# Fitting a nanobody to a bacterial HEPN domain

A protein surface that mixes nonpolar side chains with acids and exposed backbone poses a double problem. A binder has to cover the greasy parts while supplying partners for the polar groups that it takes away from water. The site considered here, on a bacterial HEPN domain-containing protein, presented such a mixture across its helices and loops. Nothing was measured: all structures and outcomes came from computational prediction.

Target sequence: MKTNLDLAHLLIRKAESDLAAVHRTITSEGPYDTGLFHCQQAVEKYLKALLAVHNINYPKIHDVTVLAELGEPFCPALSSLSFSLAEFNPFAVTIRYDDLDLDHEHSLPLLQEMLEKADQVRTIILNVLPEEIRPLTYK

Starting nanobody: DVQLQASGGGSVQAGGSLRLSCVASQNDIEDFVLGWYRQVPGSQRERVALIYDDNATYAGSVEGRFTISRDNAKNSIYLQMNNLKPEDSAVYYCRAADDDDYWGQGTQVTVSS

Here is the predicted structure of the unmutated complex.
């Protein structure tokens, strides 16, 4: 009976680790394409945690817009974001296809933008999750 | 590449029922998030119902009146619409989504007062 909550907790911890990697990437001045991948991974894991808490066997996909549509009944704030979650989808595919041309001059500003957006998703999802699986020490 | 063929639309009086069907050209629809959306001219498509695995979710405006289901053996998705209202009038589109996104051609539902 607690298996879905344990899975959700694991996904939250992994998502927090992804965001920590983004922060380290910014501090160490790259590689920024890896940071963008971690932004997408964090959002995906937060959404999957939301589904897992509600005992939904989430689909094995990377498309965060589909995951968000499934999760919206449990977190209506997902439909009120000022940006589209589709903005994250290219970064899962981009990492697997290293030949995609990212402009190095714009990589850091893009990473900072996507981190801010990932933090917004983090905040609205954590607000509707059970307190026992929320991060204890993250700001 | 998945092609979806929607059918079952038509005209009905308020309080009536319709059942929409959507047949996929490919097998293995069980791996997709399946859904029905509707659109009134001049508006964006709105989600009506989604189903994945054994879990279905509905827009609040149709909850308790509409039921989404699927038959994996027939590669088919259904929307049973009961107690129809004039505001349910729209073109209804079925959707199958994984990391790619596939839509049916739409079927018109018209509900008269």
């Amino acid at each position: 009976m607690k298996t879905n909550l344990d899975l959700a907790h694991l996904l939250i911890r992994k998502a927090e680790s992804d965001l920590a990697a983004v922060h380290r990437t910014i501090t160490s001045e790259g590689p920024y394409d890896t940071g963008l991948f971690h932004c997408q991974q964090a959002v995906e894991k937060y959404l999957k945690a939301l589904l897992a808490v509600h005992n939904i066997n989430y689909p094995k996909i990377h498309d965060v817009t589909v995951l968000a549509e499934l999760g919206e009944p449990f977190c209506p704030a997902l439909s009120s974001l000022s940006f589209s979650l589709a903005e994250f989808n290219p970064f899962a595919v981009t990492i697997r296809y290293d030949d995609l041309d990212l402009d190095h001059e714009h990589s850091l500003p893009l990473l900072q933008e996507m981190l801010e957006k990932a933090d917004q998703v983090r905040t609205i999802i954590l607000n509707v999750l059970p307190e026992e699986i929320r991060p204890l020490t993250y700001k | 590449d998945v092609q979806l063929q929607a059918s079952g639309g038509g005209s009905v009086q308020a309080g009536g029922s319709l059942r929409l069907s959507c047949v996929a050209s490919q097998n293995d629809i069980e791996d997709f998030v399946l859904g029905w959306y509707r659109q009134v001219p001049g508006s964006q498509r709105e989600r009506v119902a989604l189903i994945y695995d054994d879990n279905a979710t509905y827009a609040g405006s149709v909850e308790g009146r509409f039921t989404i289901s699927r038959d994996n053996a027939k590669n088919s998705i259904y929307l049973q619409m009961n107690n129809l209202k004039p505001e349910d009038s729209a073109v209804y589109y079925c959707r199958a989504a994984d990391d790619d996104d596939y839509w049916g051609q739409g079927t018109q539902v018209t509900v008269s007062s």

Residues were numbered sequentially along each chain, without an antibody numbering scheme. Each step altered the template, meaning the best design so far, and was compared with it. All edits were in the nanobody.

At the outset, the nanobody's V33 and L50 rested against the target's L70 and its neighbors, while Y37, R47 and R95 engaged the target's acids E69 and E72. CDR2 reached the target's I56–P59 stretch and P73, and CDR3 met its I61–D63 loop.

## The rim at P73 and the flanking loops

Step 1 made the edit T57→A in CDR2, where the threonine had packed against the target's P73. The edit was predicted to diminish binding. Alanine only grazed the proline, probably because a lone methyl group was too short to cover the ring.

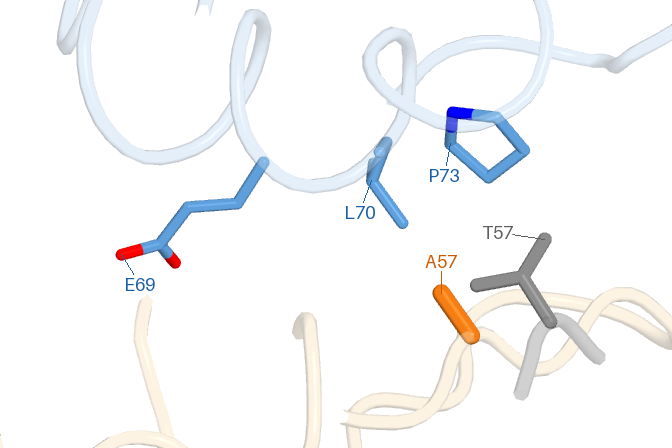
T57→A beside the target's E69, L70 and P73, with the old side chain gray, the new one orange and target residues blue. These views use one predicted model apiece and draw its polar contacts as dashes; the discussion ignores those that don't recur across predictions.

Step 2 introduced D98→V in CDR3. The aspartate had brushed the target's I61, D63 and V66. This variant was predicted to bind more weakly. Valine made only a glancing contact with I61, and the nanobody's D101 now lay near the target's D63. The added nonpolar surface apparently found little to cover, although these contacts gave no firm explanation.

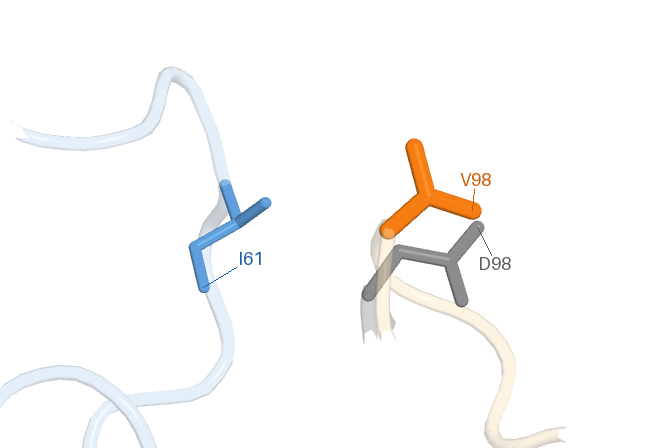
D98→V near the target's I61.

In step 3, Y52→K replaced a CDR2 tyrosine that had lain against the target's N57, Y58 and P59. The edit was predicted to be very harmful, and the complex could no longer be modelled with confidence. A flexible, charged chain was probably a poor substitute for a flat ring on this surface.

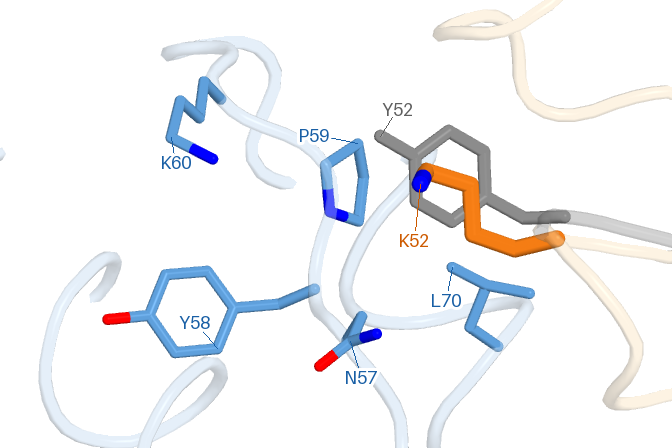
Y52→K with the target's N57, Y58, P59, K60 and L70.

Step 4 tested D28→S at a CDR1 position with no consistent target contact. It was predicted to be harmless. Serine also stayed clear of the target, and the template was retained.

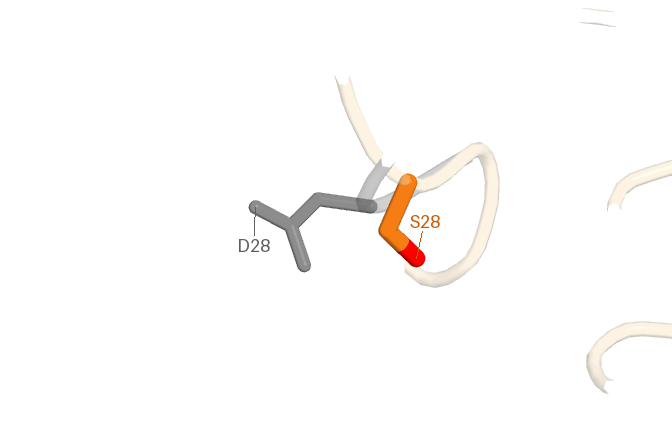
D28→S, with no target residue close enough to be drawn.

Step 5 made T57→V, again replacing the threonine that rested on the target's P73. This edit was predicted to boost binding, and it entered the template. Valine kept the P73 contact. It has nearly the shape of threonine, with a methyl in place of the hydroxyl, so it probably offered the proline a better nonpolar partner without the loss of reach seen with alanine. The nanobody's D101 again approached the target's D63, suggesting that this pairing of like charges did not by itself decide an outcome.

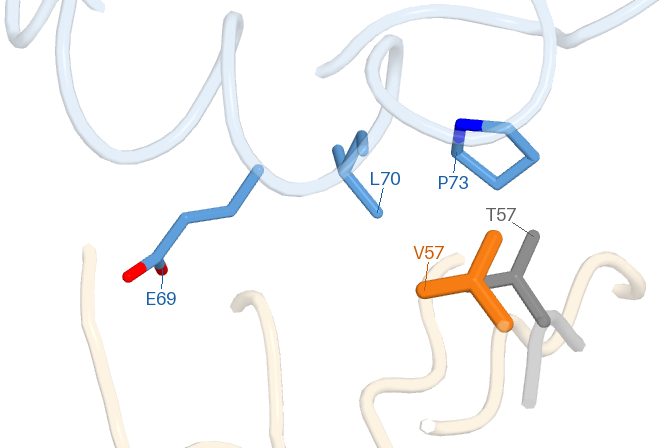
T57→V beside the target's E69, L70 and P73.

## The K60–D63 loop and the surface around L70

Step 6 introduced D99→Q in CDR3. The aspartate had packed on the target's I61 and H62 and hydrogen-bonded to the backbone of H62 and D63. The variant was predicted to bind far more weakly. Glutamine gave up those contacts and bonded to the backbone of K60 instead. A short side chain ending in a carboxylate is well suited to accepting hydrogen bonds from backbone NH groups, and the longer, neutral amide probably could not reproduce that fit.

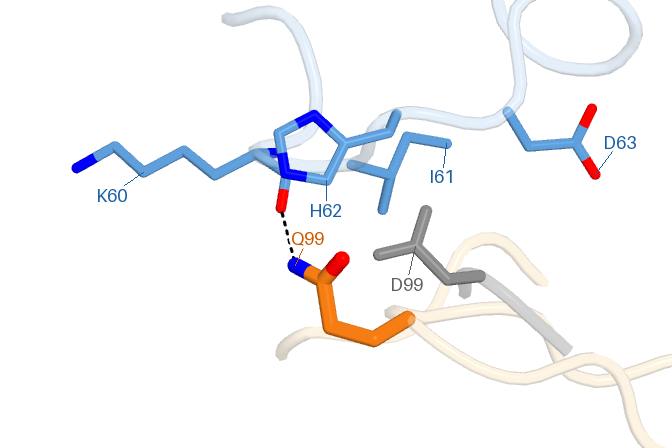
D99→Q at the target's K60, I61, H62 and D63.

Step 7 replaced the same backbone-binding aspartate through D99→H. Predicted binding diminished sharply, and no reliable arrangement of the complex emerged. Histidine can form hydrogen bonds, but its ring presumably lacked the shape and charge that suited this loop.

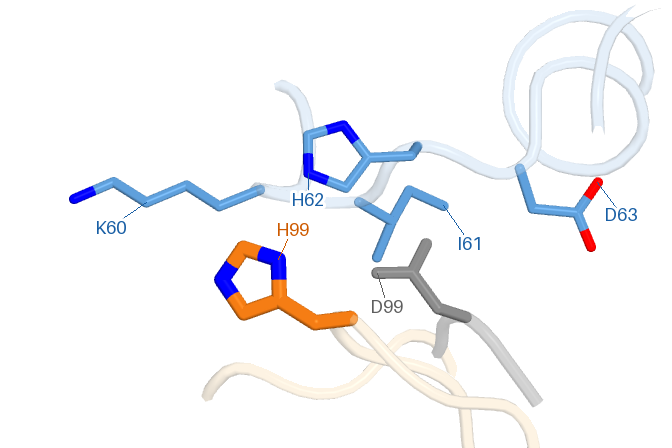
D99→H at the target's K60, I61, H62 and D63.

Step 8 made N55→H in CDR2, where the asparagine had touched only the target's I56. The variant was predicted to bind more tightly and became the template. Histidine packed against I56, L70 and F74 and formed a hydrogen bond to the backbone of L70. Its ring seemed to meet both needs of this spot, covering nonpolar side chains while supplying a polar partner. That gain apparently outweighed the loss of a hydrogen bond between the nanobody's D53 and the target's N57.

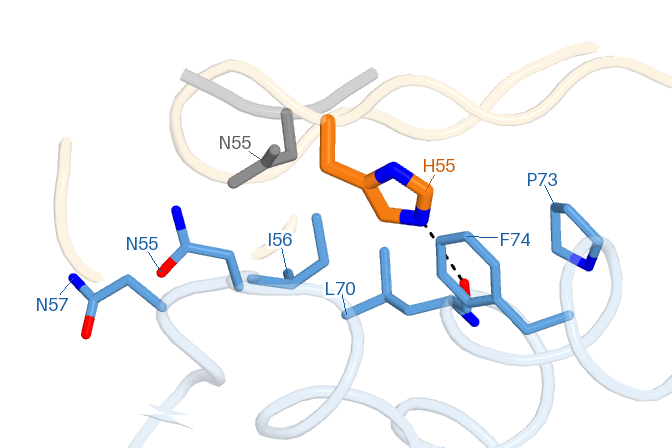
N55→H among the target's N55, I56, N57, L70, P73 and F74.

In step 9, I29→L changed a CDR1 residue that had no lasting contact with the target. Binding was predicted to stay about the same. Leucine likewise remained outside the interface, and the edit was not kept.

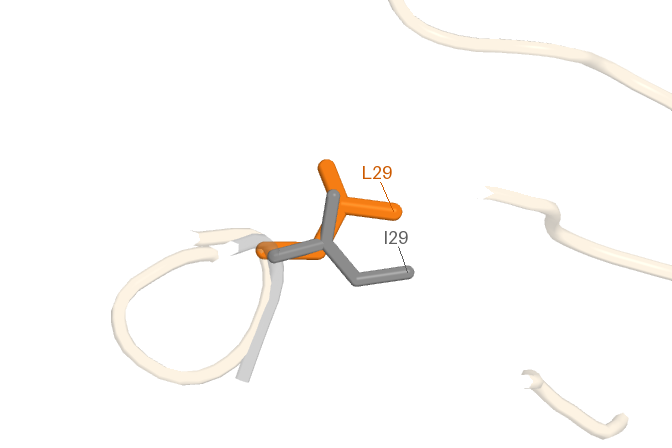
I29→L, with no target residue within drawing range.

Step 10 tested A97→L in CDR3, where alanine had only just reached the target's V66. The edit was predicted to be harmless, and the template stayed as it was. Leucine packed on both I61 and V66. However, the nanobody's Y37 and R95 lost their hydrogen bond and salt bridge to the target's E69, and D99 stopped packing on I61. The gains and losses may have cancelled.

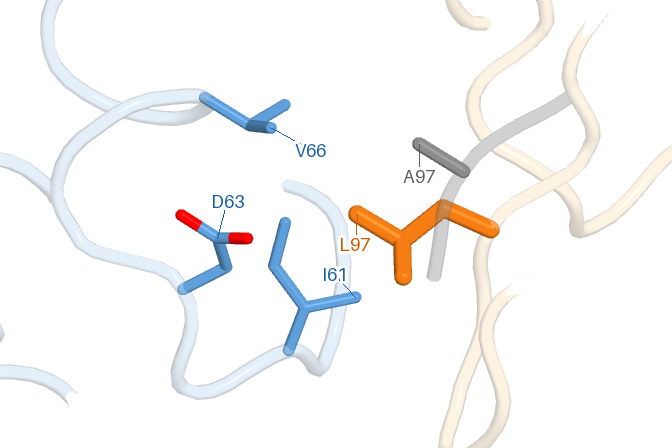
A97→L near the target's I61, D63 and V66.

Step 11 made D99→W, once more removing the aspartate bonded to the backbone of the target's H62 and D63. This was predicted to diminish binding severely. Tryptophan packed on H62 but made none of the backbone bonds, and a new salt bridge from the nanobody's R95 to D63 did not compensate. Every replacement tried here had lost the aspartate's backbone bonding, which pointed to that interaction as the likely common cause.

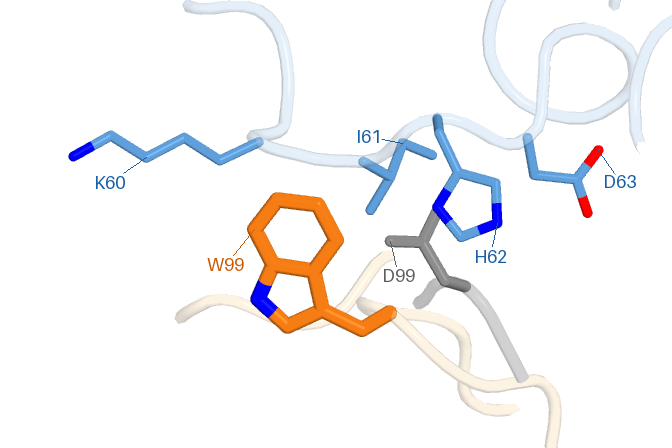
D99→W at the target's K60, I61, H62 and D63.

Step 12 combined L50→E + D98→L. In the template, L50 of CDR2 had packed on the target's E69, and D98 had lightly touched I61 and D63. The pair was predicted to be very harmful, leaving the position of the nanobody uncertain. A glutamate beside E69 could have caused repulsion, but neither edit was tested alone, so the effect could not be assigned to either.

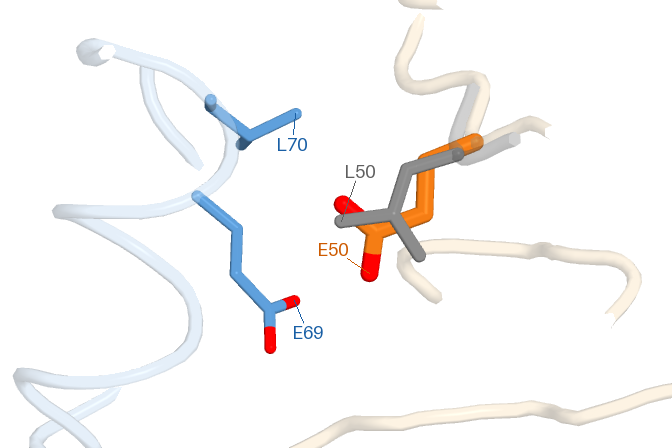
L50→E beside the target's E69 and L70.

## The N57–P59 stretch and the I61–V66 patch

Step 13 introduced Y52→H. By now the tyrosine lay against the target's L70 as well as N57, Y58 and P59. The variant was predicted to bind about as tightly as the template and was not adopted. Histidine preserved the packing on Y58, P59 and L70 and hydrogen-bonded to the backbone of N57, so a smaller ring appeared sufficient.

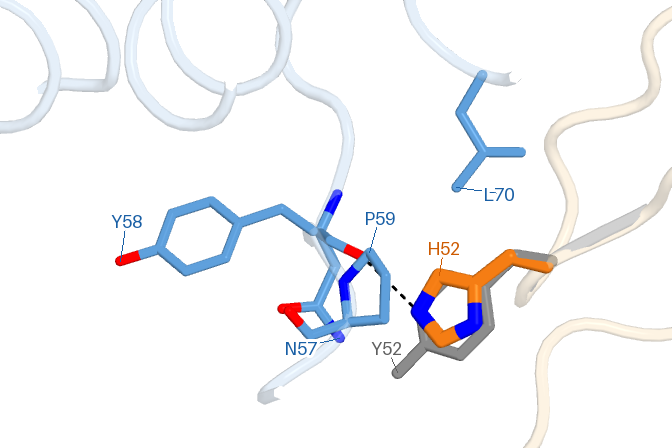
Y52→H against the target's N57, Y58, P59 and L70.

In step 14, Y52→F removed only the hydroxyl from that same tyrosine. The edit was predicted to be harmless, and the template again stood. Phenylalanine packed on the same target residues, which implied that the hydroxyl contributed little.

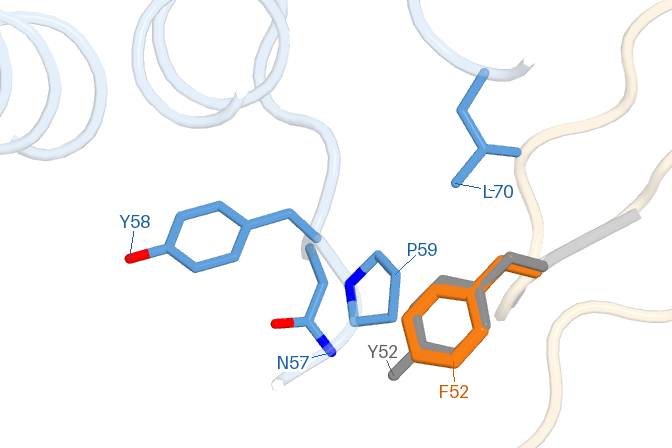
Y52→F against the target's N57, Y58, P59 and L70.

Step 15 made Y52→I, exchanging the ring that spanned the target's N57–P59 stretch and L70 for a branched chain. Binding was predicted to be much weaker. Isoleucine touched only L70. Elsewhere, the nanobody's R95 switched from the target's E69 to D63, Y37 lost its bond to E69, and D99 no longer packed on I61. The compact side chain probably could not reach across the stretch.

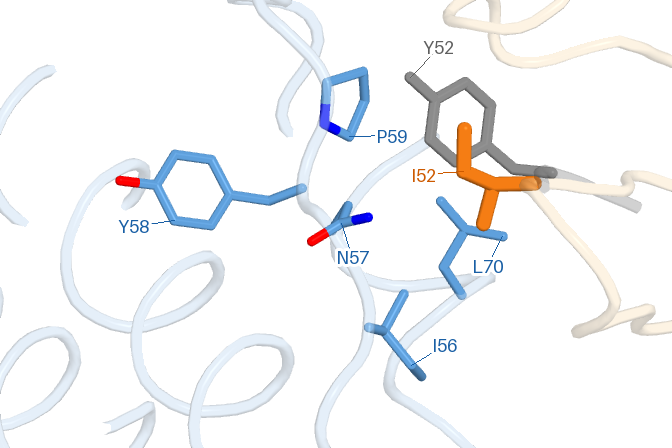
Y52→I with the target's I56, N57, Y58, P59 and L70.

Step 16 tried Y52→L in place of the same ring. It too was predicted to diminish binding greatly. Leucine reached the target's P59 and L70 but missed N57 and Y58, while the nanobody's D99 lost its packing on I61 and its bond to the backbone of D63. Tyrosine, phenylalanine and histidine had all served at position 52, whereas lysine, isoleucine and leucine had not. Flat aromatic shape therefore seemed to matter more than hydrophobicity.

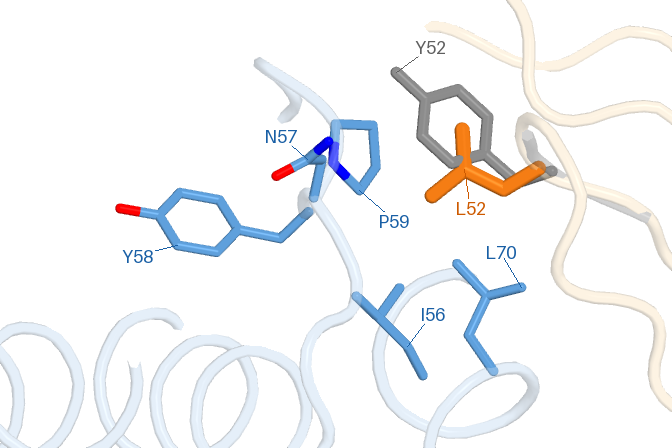
Y52→L with the target's I56, N57, Y58, P59 and L70.

Step 17 combined Y52→H + A97→L, replacing the tyrosine on the target's N57–P59 stretch and L70 and the alanine that grazed V66. Together the edits were predicted to boost binding, and both entered the template. H52 bonded to the backbone of N57 and packed on P59, while L97 covered I61 and V66. The nanobody's V33 lost contact with L70, and Y37 and R95 released E69. Since each edit alone had been neutral, the benefit belonged to the pair. The smaller ring may have let the nanobody settle in a way that suited the leucine, but the contacts did not establish this.

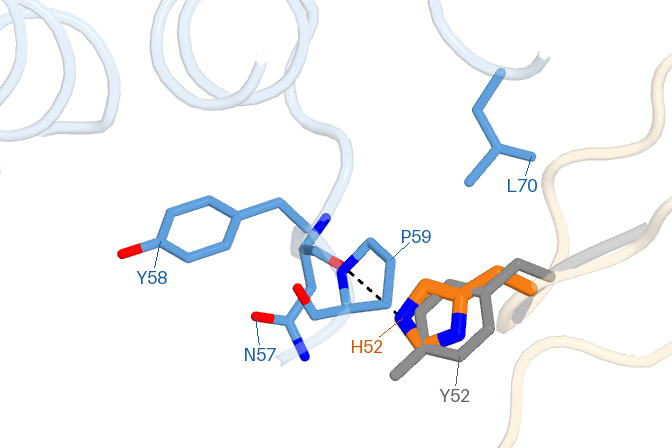
Y52→H, one edit of the pair, with the target's N57, Y58, P59 and L70.

Step 18 made L97→N, replacing the leucine that packed on the target's I61 and V66. Predicted binding was essentially unchanged, so leucine stayed. Asparagine kept the V66 contact and hydrogen-bonded to D63. The nanobody's V33 regained L70, and Y37 and R95 regained E69, while R47 lost its salt bridge to that acid. Polar contacts apparently made up for the lost nonpolar packing.

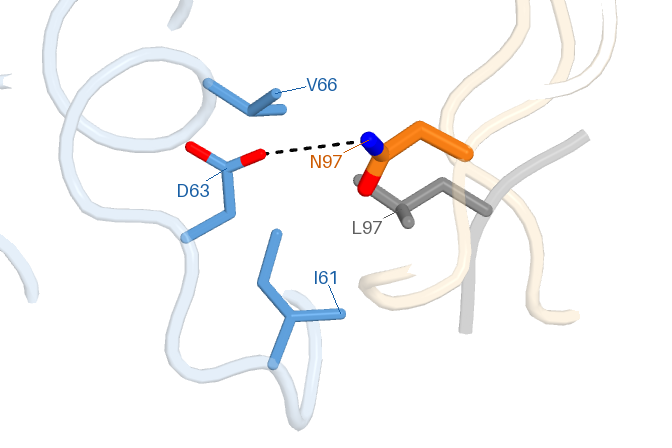
L97→N near the target's I61, D63 and V66.

## The assembled interface

The best design came from step 17 and carried Y52→H + N55→H + T57→V + A97→L. It was predicted to bind far more tightly than the starting nanobody, and its interface was modelled with confidence.

Final nanobody: DVQLQASGGGSVQAGGSLRLSCVASQNDIEDFVLGWYRQVPGSQRERVALIHDDHAVYAGSVEGRFTISRDNAKNSIYLQMNNLKPEDSAVYYCRALDDDDYWGQGTQVTVSS

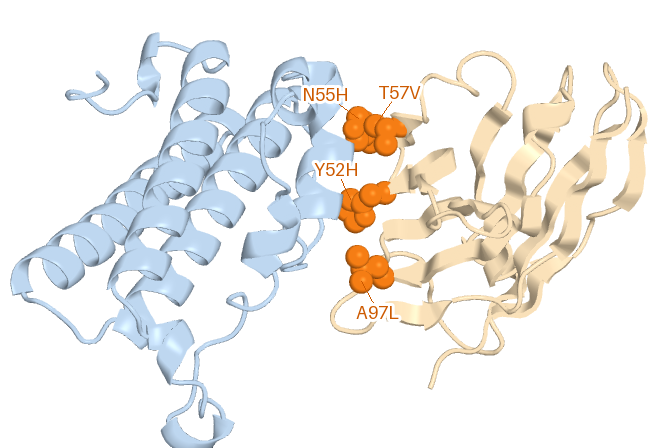
The whole final complex, with the target pale blue, the nanobody pale orange and side chains that differ from the start as orange spheres.

## What this target wants from a binder

The predictions favored a CDR2 with a flat aromatic ring at position 52 against the target's N57–P59 stretch. They also favored histidine at 55, covering I56, L70 and F74 while bonding to the backbone, and valine at 57 against L70 and P73. In CDR3, leucine or asparagine suited position 97 beside the target's V66 when paired with H52.

Around these positions, the nanobody's V33 and L50 supplied packing, R47 paired with the target's E69 and E72, and R95 paired with D63. Of these, only L50 was edited, and never alone, so their roles rested on modelled contacts. The predictions strongly favored keeping aspartate at 99, even though it was not among the final model's principal contacts.

They disfavored nonaromatic chains at 52, larger replacements at 99, alanine at 57, valine at 98 and the combination L50→E + D98→L. The CDR1 edits at 28 and 29, away from the target, offered no predicted gain.